# Nanobody interface with an SgcJ/EcaC family oxidoreductase

## Starting design

The starting design is a 118-residue nanobody modelled against an SgcJ/EcaC family oxidoreductase from a Gemmatimonadales bacterium. All structures and changes in binding described here come from computation, not experiment.

Target: MAGLRRVSMLGIMVFAMSGACRPKDGPPPDQSAPSGLSPADEARIRSVDSAFMAAANAGDAEAVAAVYADDGALLAPNLPPQKGRDAIKAFWGGFLDVYTVRFEVASDTIEGRGDLAYNQGRYRFSAVPKAKGAPGVADEGKFIEILRKQPDGSWKYVLDMYSSNLALQH

Starting nanobody: QVQLQESGGGLVQAGGSLRLSCAASGYAYSAFYNGWYRQAPGKEREFVAAIYSNGNTIYADSVKGRFTISRDNAKNTVYLQMNSLKPEDTAVYYCAAIFGIVSRGKYWGQGTQVTVSS

Computed backbone of the complex, before any changes:
């Protein structure tokens, strides 16, 4: 006696899923923890670094500050945390208004869960003072950024910490 | 070598004013960051005010509207104008300087005492 097959369609765990039933076993439940990033979210996170680089390379401190969340913080060496966009803009303006810069930023690891992610990577920059006759400066180092997904689906820096690879000066 | 020297501290009554100076020597360029910090007896050193190389300023909430930081690049001197002083402003005040966006060193002055009497 063949038993009646019950097909329980619990659809793929996607918020937009409409409840169409399937006559055979549905796809297995998503086995990844909610900690994984979708490829689309990973691409959006990478684009935040691209927006940072474009703004910094254009010398636009307001645009640099805009990639941070309203309550974001910049954690620069030897300074107190620069909390909020006004303080972050003041910091970046202090540099970008005096130097013409060429920033390069590259991610090494991006991982996340839900609306929170980190991006750890490397930076390099060169900078030429706008004032005539002063020497240029250069640096290379590493960073870690904590990002939060915004209601509109974009991502912003909530913490941004960096550290130079170059020896301390004394 | 970089040297910072504060001056202008002293005794003042509450509601009064003082102007601190931080004279800098031993370098050819304006610092990226000049800051004022203070330390009261038994407390940790705390941030007061800072000025960036482009003139942008930031202040601790406790001093906004009362204190003004400024800089004279020709004299390599940073100032802290302190108005409407309160007994809670009593501390040793230190100036600091940093020369790059990626600080490879922070320089401190020796400090100047500010005492605000009731």
């Amino acid at each position: 006696m063949a038993g009646l097959r019950r097909v329980s369609m619990l659809g793929i765990m996607v918020f937009a899923m409409s409840g169409a039933c399937r006559p055979k076993d549905g796809p297995p439940p998503d086995q990844s923890a909610p900690s994984g990033l979708s490829p689309a979210d990973e691409a959006r996170i990478r684009s935040v670094d691209s927006a940072f680089m474009a703004a910094a390379n254009a010398g636009d401190a307001e645009a640099v500050a805009a990639v941070y969340a309203d309550d974001g913080a910049l954690l620069a060496p030897n300074l107190p945390p620069q909390k909020g966009r006004d303080a972050i803009k003041a910091f970046w303006g202090g540099f970008l208004d005096v130097y013409t810069v060429r920033f390069e930023v590259a991610s090494d690891t991006i991982e996340g869960r839900g609306d929170l992610a980190y991006n750890q990577g490397r930076y390099r920059f060169s900078a030429v003072p706008k004032a005539k006759g002063a020497p240029g400066v250069a640096d290379e180092g590493k960073f870690i950024e904590i990002l939060r997904k915004q209601p509109d689906g974009s991502w912003k820096y909530v913490l941004d910490m960096y550290s130079s690879n170059l020896a301390l000066q004394h | 070598q970089v040297q910072l020297q504060e001056s202008g501290g002293g005794l003042v009554q509450a509601g009064g004013s003082l102007r601190l100076s931080c004279a800098a020597s031993g370098y050819a360029y304006s610092a990226f960051y000049n800051g004022w910090y203070r330390q009261a007896p038994g407390k940790e050193r705390e941030f007061v005010a800072a000025i960036y190389s482009n003139g942008n300023t930031i202040y601790a909430d406790s001093v906004k509207g009362r204190f003004t930081i400024s800089r004279d690049n020709a004299k390599n001197t940073v100032y802290l104008q302190m108005n409407s002083l309160k007994p809670e402003d009593t501390a040793v005040y230190y100036c600091a300087a940093i020369f790059g966006i990626v600080s490879r060193g922070k320089y401190w002055g020796q400090g100047t005492q500010v005492t605000v009497s009731s």

Residues are numbered sequentially along each chain, not by an antibody scheme. The binder's CDR3 sets Ile101 against an aromatic patch formed by target Phe91, Trp92, Phe95 and Phe125, while Arg104 lies along target Leu166, Leu168 and Gln169. CDR2 and Phe32 of CDR1 cover the target helix around Gly94. Binder Tyr33, Phe47 and Ser103 meet the target's Pro77–Pro80 loop, and binder Tyr29 rests on target Ala134 and Pro135.

Mutations are always in the binder. Each variant is built on and compared with the baseline, the best design up to that point.

## Helix face and flanking loops

The predicted binding outlook for N54D+S103D is strongly negative. Originally, Asn54 hydrogen-bonds to target Asp97 and the Gly93 backbone, and Ser103 to target Asn78. The variant cannot be placed reliably on the target, so its contacts are unknown. Repulsion between the new Asp54 and target Asp97 is plausible, but either mutation could be responsible.

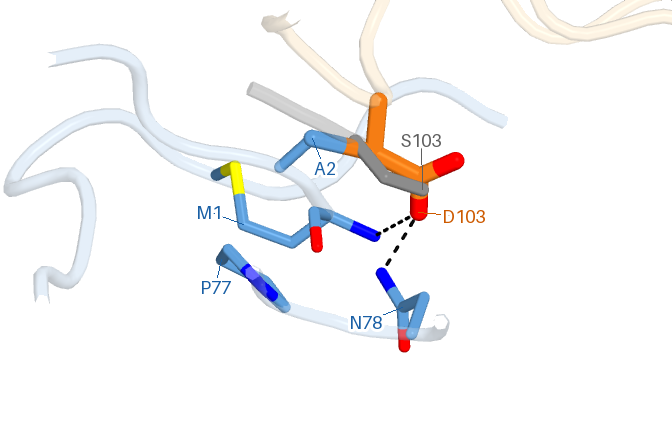
S103D with target Pro77 and Asn78, showing the old side chain in gray, the new one in orange and target residues in blue. Here and below, any dashes link polar atoms that lie close in one sampled model; a bond that most other predictions lack is treated as absent in the text.

Modelled binding strength for Y52F seems much higher than for the baseline. Tyr52 hydrogen-bonds to target Gln82 and touches Ala90, Phe91 and Gly94, whereas Phe52 sits against target Leu79 and Phe91. Binder Asn54 loses its hydrogen bonds, but framework Tyr37 gains one to the target's Asn78 backbone, and binder Phe47 and Ile58 reach target Leu79 and Pro80, respectively. Removing the hydroxyl probably lets the ring settle into nonpolar surroundings and draws the framework toward this loop. Y52F becomes the baseline.

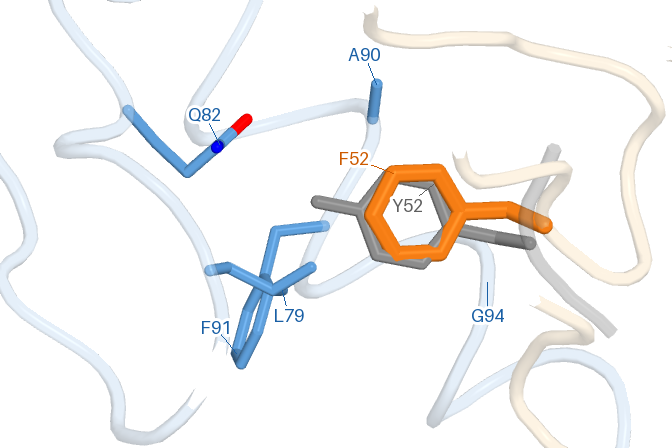
Y52F with target Leu79, Gln82, Ala90, Phe91 and Gly94.

Y29R is expected to lower affinity sharply. The Tyr29 ring lies against target Ala134 and Pro135, and with arginine no dependable complex emerges. A flexible, charged side chain is probably a poor substitute on this small nonpolar surface.

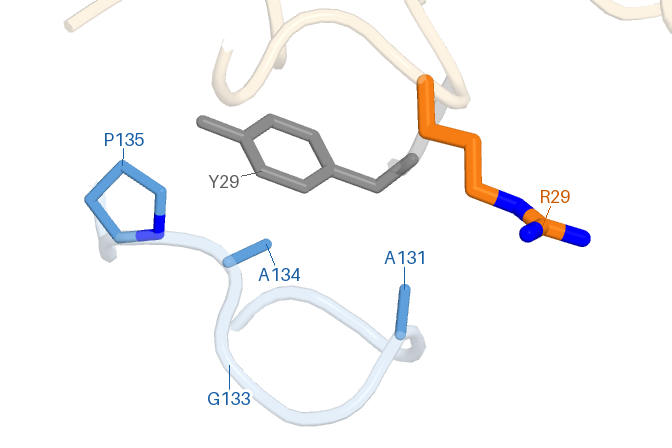
Y29R, overlaid on the earlier design's pose, with target Ala131, Gly133, Ala134 and Pro135.

## CDR3 and the Phe32 contact

Predicted binding after V102S+S103G is better than that of the baseline. Val102 rests against target Asp139, Tyr162 and Ser164, which Ser102 only grazes. Gly103 gives up the serine's hydrogen bond to target Asn78, and binder Lys106 loses its bond to the same residue. These losses do not explain the gain, though smaller residues may let the loop sit with less strain. Both mutations are carried forward.

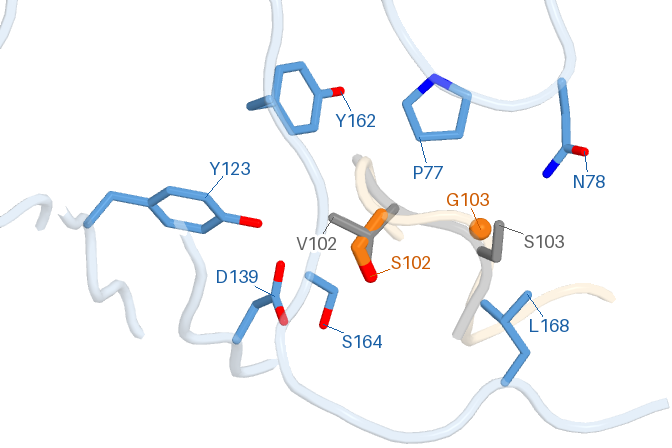
V102S+S103G with target Pro77, Asn78, Asp139, Tyr162 and Ser164.

F32L+G103A greatly weakens predicted binding. Phe32 spans target Phe91, Gly94 and Phe95, but Leu32 keeps only Phe95, and binder Ser53 loses its hydrogen bond to target Asp97. Ala103, like the glycine, just brushes target Pro77, Asn78 and Leu168. Poorer coverage of the helix is a likely cost, although the alanine could also hamper the loop's shape.

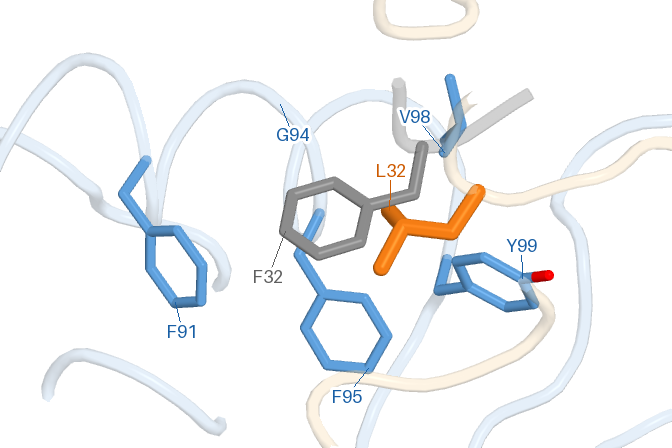
F32L with target Phe91, Gly94 and Phe95.

The G105Y+K106Q variant is predicted to show stronger binding than the baseline. Where Gly105 has no stable partner, Tyr105 meets target Val137 and Gln169 and hydrogen-bonds to the Ala138 backbone. Binder Arg104 also gains a bond to that backbone, while position 106 stays at the fringe, near target Asn78. The broader CDR3 contact may help, but the two mutations cannot be separated here. Both join the baseline.

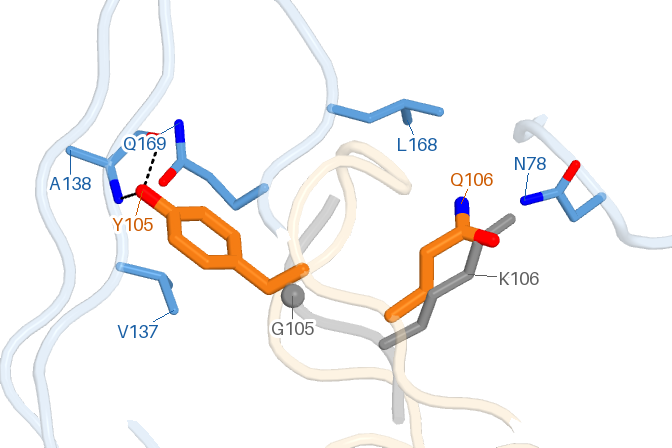
G105Y+K106Q with target Asn78, Val137, Ala138, Leu168 and Gln169.

For S102N, the predicted binding outlook is neutral. Ser102 now contacts target Asp139, and Asn102 adds a hydrogen bond to it, while binder Arg104 loses touch with that aspartate. The new bond may merely replace one with water. The baseline keeps serine.

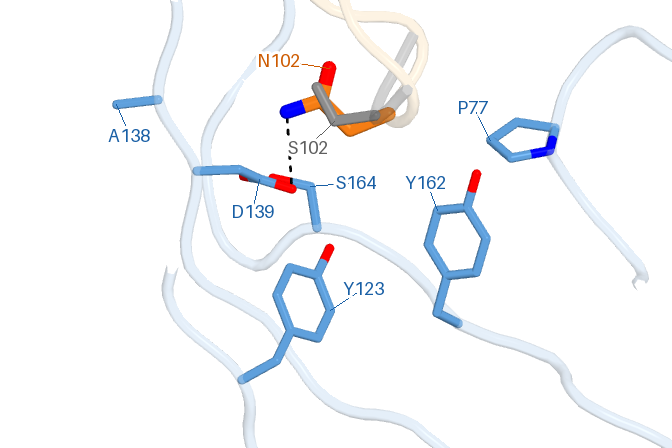
S102N with target Asp139, Tyr162 and Ser164.

## Along the rim of the site

Computed binding strength for F32L+N56V seems lower than for the baseline. Leu32 retains the phenylalanine's partners, target Phe91, Gly94 and Phe95, and Val56 touches target Ala90 as Asn56 does. Binder Tyr27 displaces Tyr29 from target Ala134 and Pro135, which suggests that CDR1 shifts. The direct contacts of the mutated residues do not account for the loss.

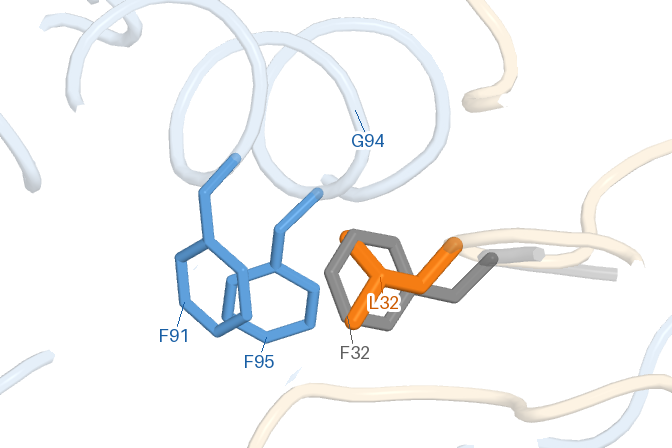
F32L with target Phe91, Gly94 and Phe95.

N56K is expected to leave affinity essentially intact. Asparagine and lysine both lean on target Ala90, and the surrounding contacts hold. The position probably has enough access to solvent to accommodate a long, charged side chain. The mutation is not kept.

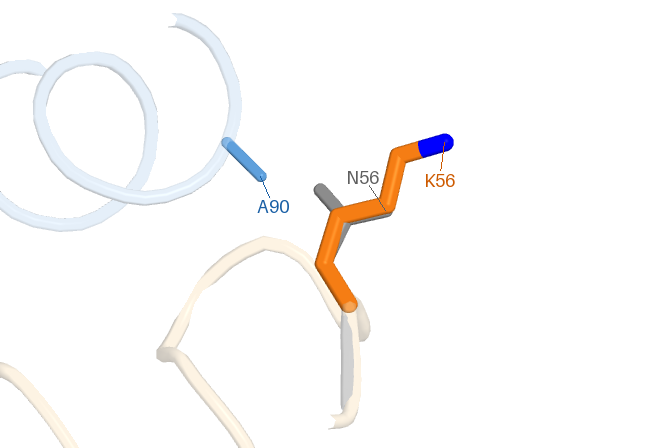
N56K with target Ala90.

Modelled binding after S102I+R104I is worse than that of the baseline. Ile102 extends the serine's contact with target Asp139 to Pro77, Tyr162 and Ser164. Ile104 keeps the main-chain bond to target Gln169 but lacks the arginine's bonds to the Ala138 and Ala167 backbones, and binder Ile101 loses target Phe91. Two branched, nonpolar residues may suit the polar surface around Asp139 poorly.

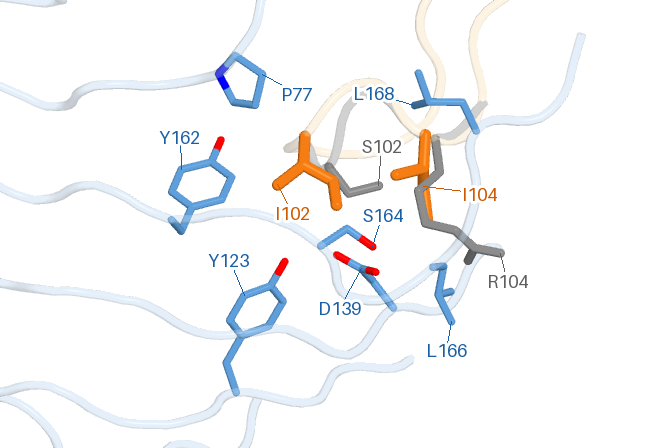
S102I+R104I with target Pro77, Asp139, Tyr162, Ser164 and Leu166.

I58V+R104Y leaves predicted binding about unchanged. Val58 keeps target Pro80 but falls short of Leu79, which Ile58 reaches. Tyr104 also lacks the arginine's bonds to target Ala138 and Ala167, yet it lies along Leu166, Ala167 and Gln169 and hydrogen-bonds to the last. Binder Ser102 and Gln106 gain bonds to target Asp139 and Asn78, respectively. These exchanges may balance out, so arginine appears replaceable. The baseline stands.

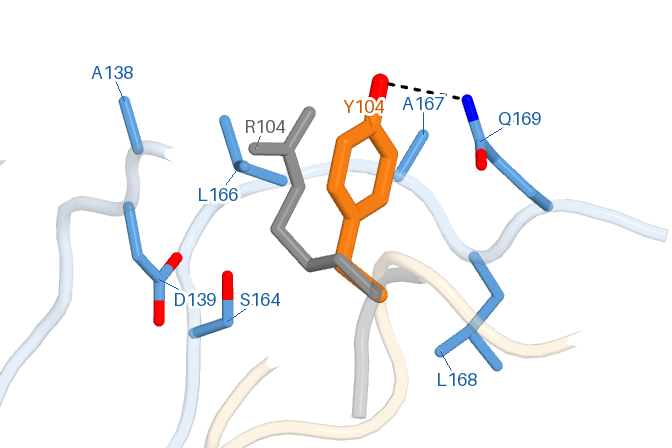
R104Y with target Ala138, Asp139, Leu166, Ala167 and Gln169.

The I58V+Y105G variant is predicted to bind on par with the baseline. Val58 again loses target Leu79, and Gly105 drops the tyrosine's contacts with target Val137, Ala138 and Gln169. Binder Ser102 gains a hydrogen bond to target Asp139, which might compensate. Even so, the result casts doubt on Tyr105 as the source of the earlier gain from G105Y+K106Q. Neither mutation is adopted.

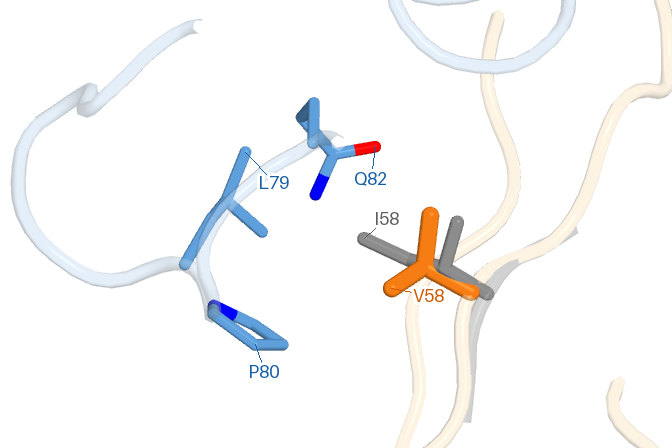
I58V with target Leu79, Pro80 and Gln82.

## CDR1 and the hydrophobic center

F32L+G103V has a strongly negative predicted binding outlook. Leu32 keeps target Gly94 and Phe95 but loses Phe91. Val103 presses against target Pro77 and Asn78, where glycine makes little contact, and binder Arg104 lets go of target Asp139 and Ser164. F32L fares worse alongside a larger residue at 103 than alongside N56V, hinting that CDR3 needs the room or flexibility of glycine.

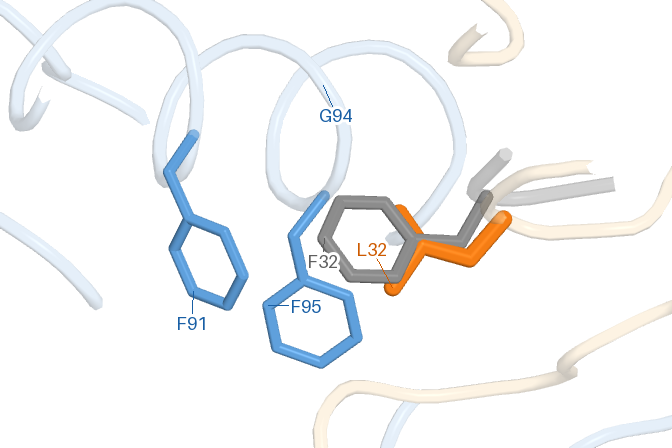
F32L with target Phe91, Gly94 and Phe95.

Predicted binding strength for Y33G+I101P seems lower than for the baseline. Gly33 forfeits the tyrosine's contact with target Leu79. Pro101 preserves the isoleucine's contacts with target Phe91, Trp92, Phe95 and Phe125 and its backbone bond to Tyr162, but no longer fits against target Phe103 or Tyr162. Either loss of nonpolar contact could matter.

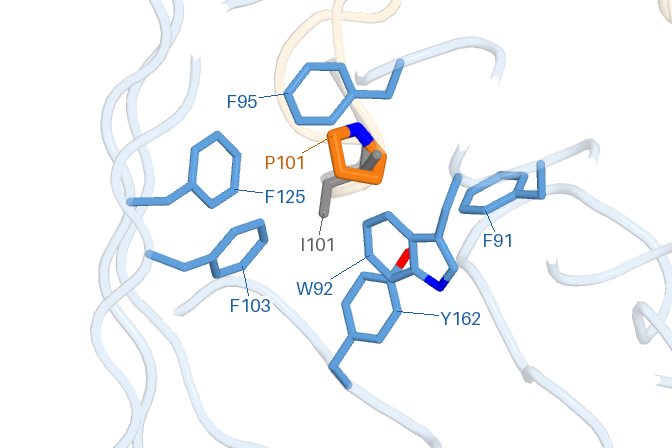
I101P with target Phe91, Trp92, Phe95, Phe103, Phe125 and Tyr162.

Y33G alone is expected to lower affinity. Without the ring, position 33 leaves target Leu79, and binder Tyr29 also comes away from target Ala134 and Pro135. Tyr33 thus appears both to cover the leucine and to support CDR1. Its removal could explain the preceding result, leaving the effect of I101P unresolved.

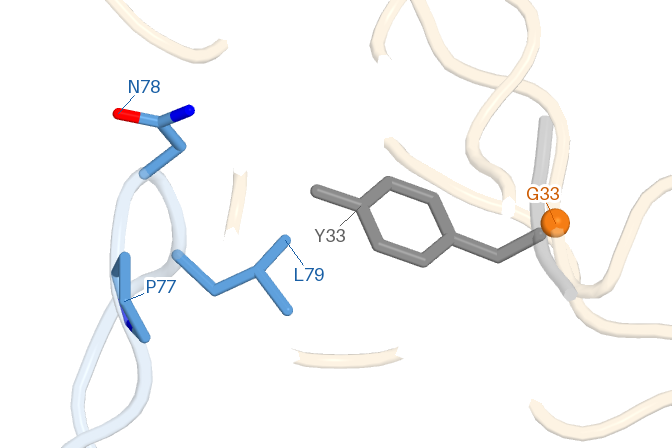
Y33G with target Pro77, Asn78 and Leu79.

Computed binding after Y33N is far worse than that of the baseline. Asn33 likewise fails to replace the tyrosine's contact with target Leu79. Binder Tyr29 again detaches, and binder Phe32 loses target Phe91 as well. A polar amide without a target partner may disturb this nonpolar region more than an empty space does.

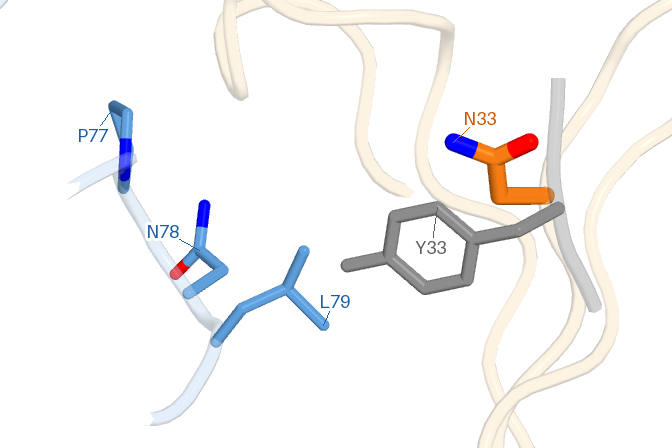
Y33N with target Pro77, Asn78 and Leu79.

F32V weakens predicted binding. Val32 keeps target Gly94 and Phe95 but trades Phe91 for target Tyr99. Binder Tyr27 again takes the place of Tyr29, and binder Ile101 loses side-chain contact with target Tyr162. This single mutation supports the inference from the leucine variants that an aromatic ring fits this helix better than a smaller aliphatic group.

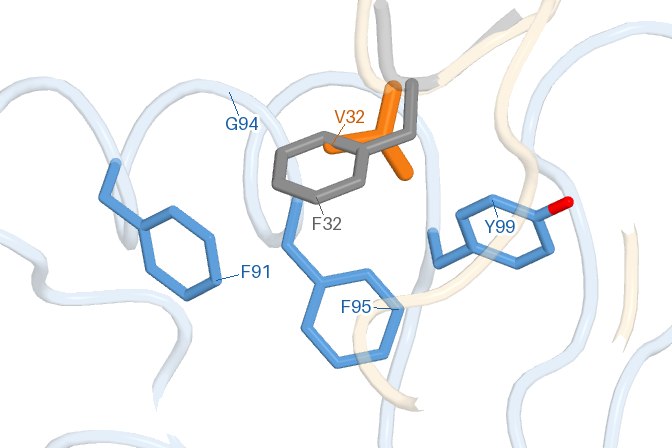
F32V with target Phe91, Gly94, Phe95 and Tyr99.

The F52Y+N54L variant is predicted to show much weaker binding than the baseline. Tyr52 regains its hydrogen bond to target Gln82 but abandons the phenylalanine's contacts with Leu79 and Phe91. Leu54 meets target Ala90, Gly93 and Gly94, losing the asparagine's contact with Asp97. Framework Tyr37 and Phe47 release target Asn78 and Leu79, respectively. This largely mirrors Y52F and points to the hydroxyl, although N54L may contribute.

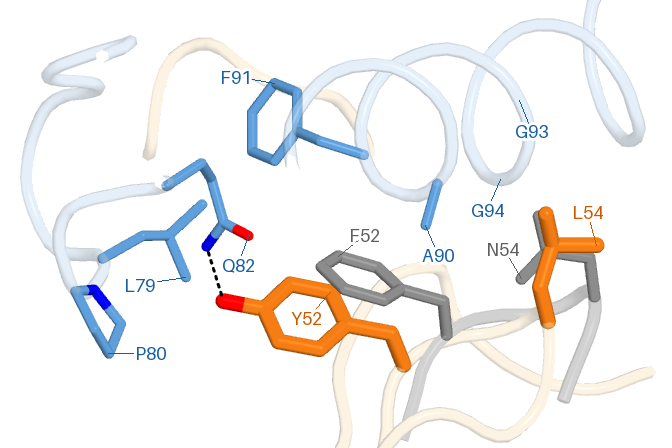
F52Y+N54L with target Leu79, Gln82, Ala90, Phe91, Gly93 and Gly94.

## Resulting design

The best design overall is Y52F+V102S+S103G+G105Y+K106Q. It is predicted to bind far better than the starting nanobody, and its interface is modelled with confidence.

Final nanobody: QVQLQESGGGLVQAGGSLRLSCAASGYAYSAFYNGWYRQAPGKEREFVAAIFSNGNTIYADSVKGRFTISRDNAKNTVYLQMNSLKPEDTAVYYCAAIFGISGRYQYWGQGTQVTVSS

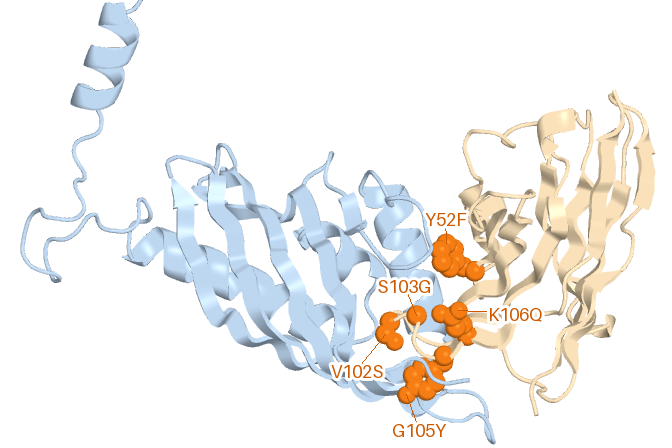
The whole final complex, with the target in pale blue, the binder in pale orange and side chains that differ from the start as orange spheres.

## What the target wants from a binder

The predictions favor aromatic coverage of the target's nonpolar surfaces: binder Phe52 against Leu79 and Phe91, Phe32 across Phe91, Gly94 and Phe95, Tyr33 on Leu79, and Tyr29 on Ala134 and Pro135. Framework Tyr37 and Phe47 help hold the target's Asn78–Pro80 loop. Binder Ile101 fills the aromatic patch, although it is never varied alone.

In the rest of CDR3, the predictions favor a small polar residue at 102 and glycine at 103, with arginine or tyrosine at 104. Tyr105 and Gln106 help as a pair, but the tyrosine appears dispensable. Position 56 tolerates lysine, and 58 appears to accept valine.

The changes to avoid are a hydroxyl on the ring at 52, smaller side chains at 32 or 33, and arginine at 29. Aspartates at 54 and 103 together, or isoleucines at 102 and 104 together, also fare poorly. For this target, a close nonpolar fit is predicted to matter more than additional hydrogen bonds.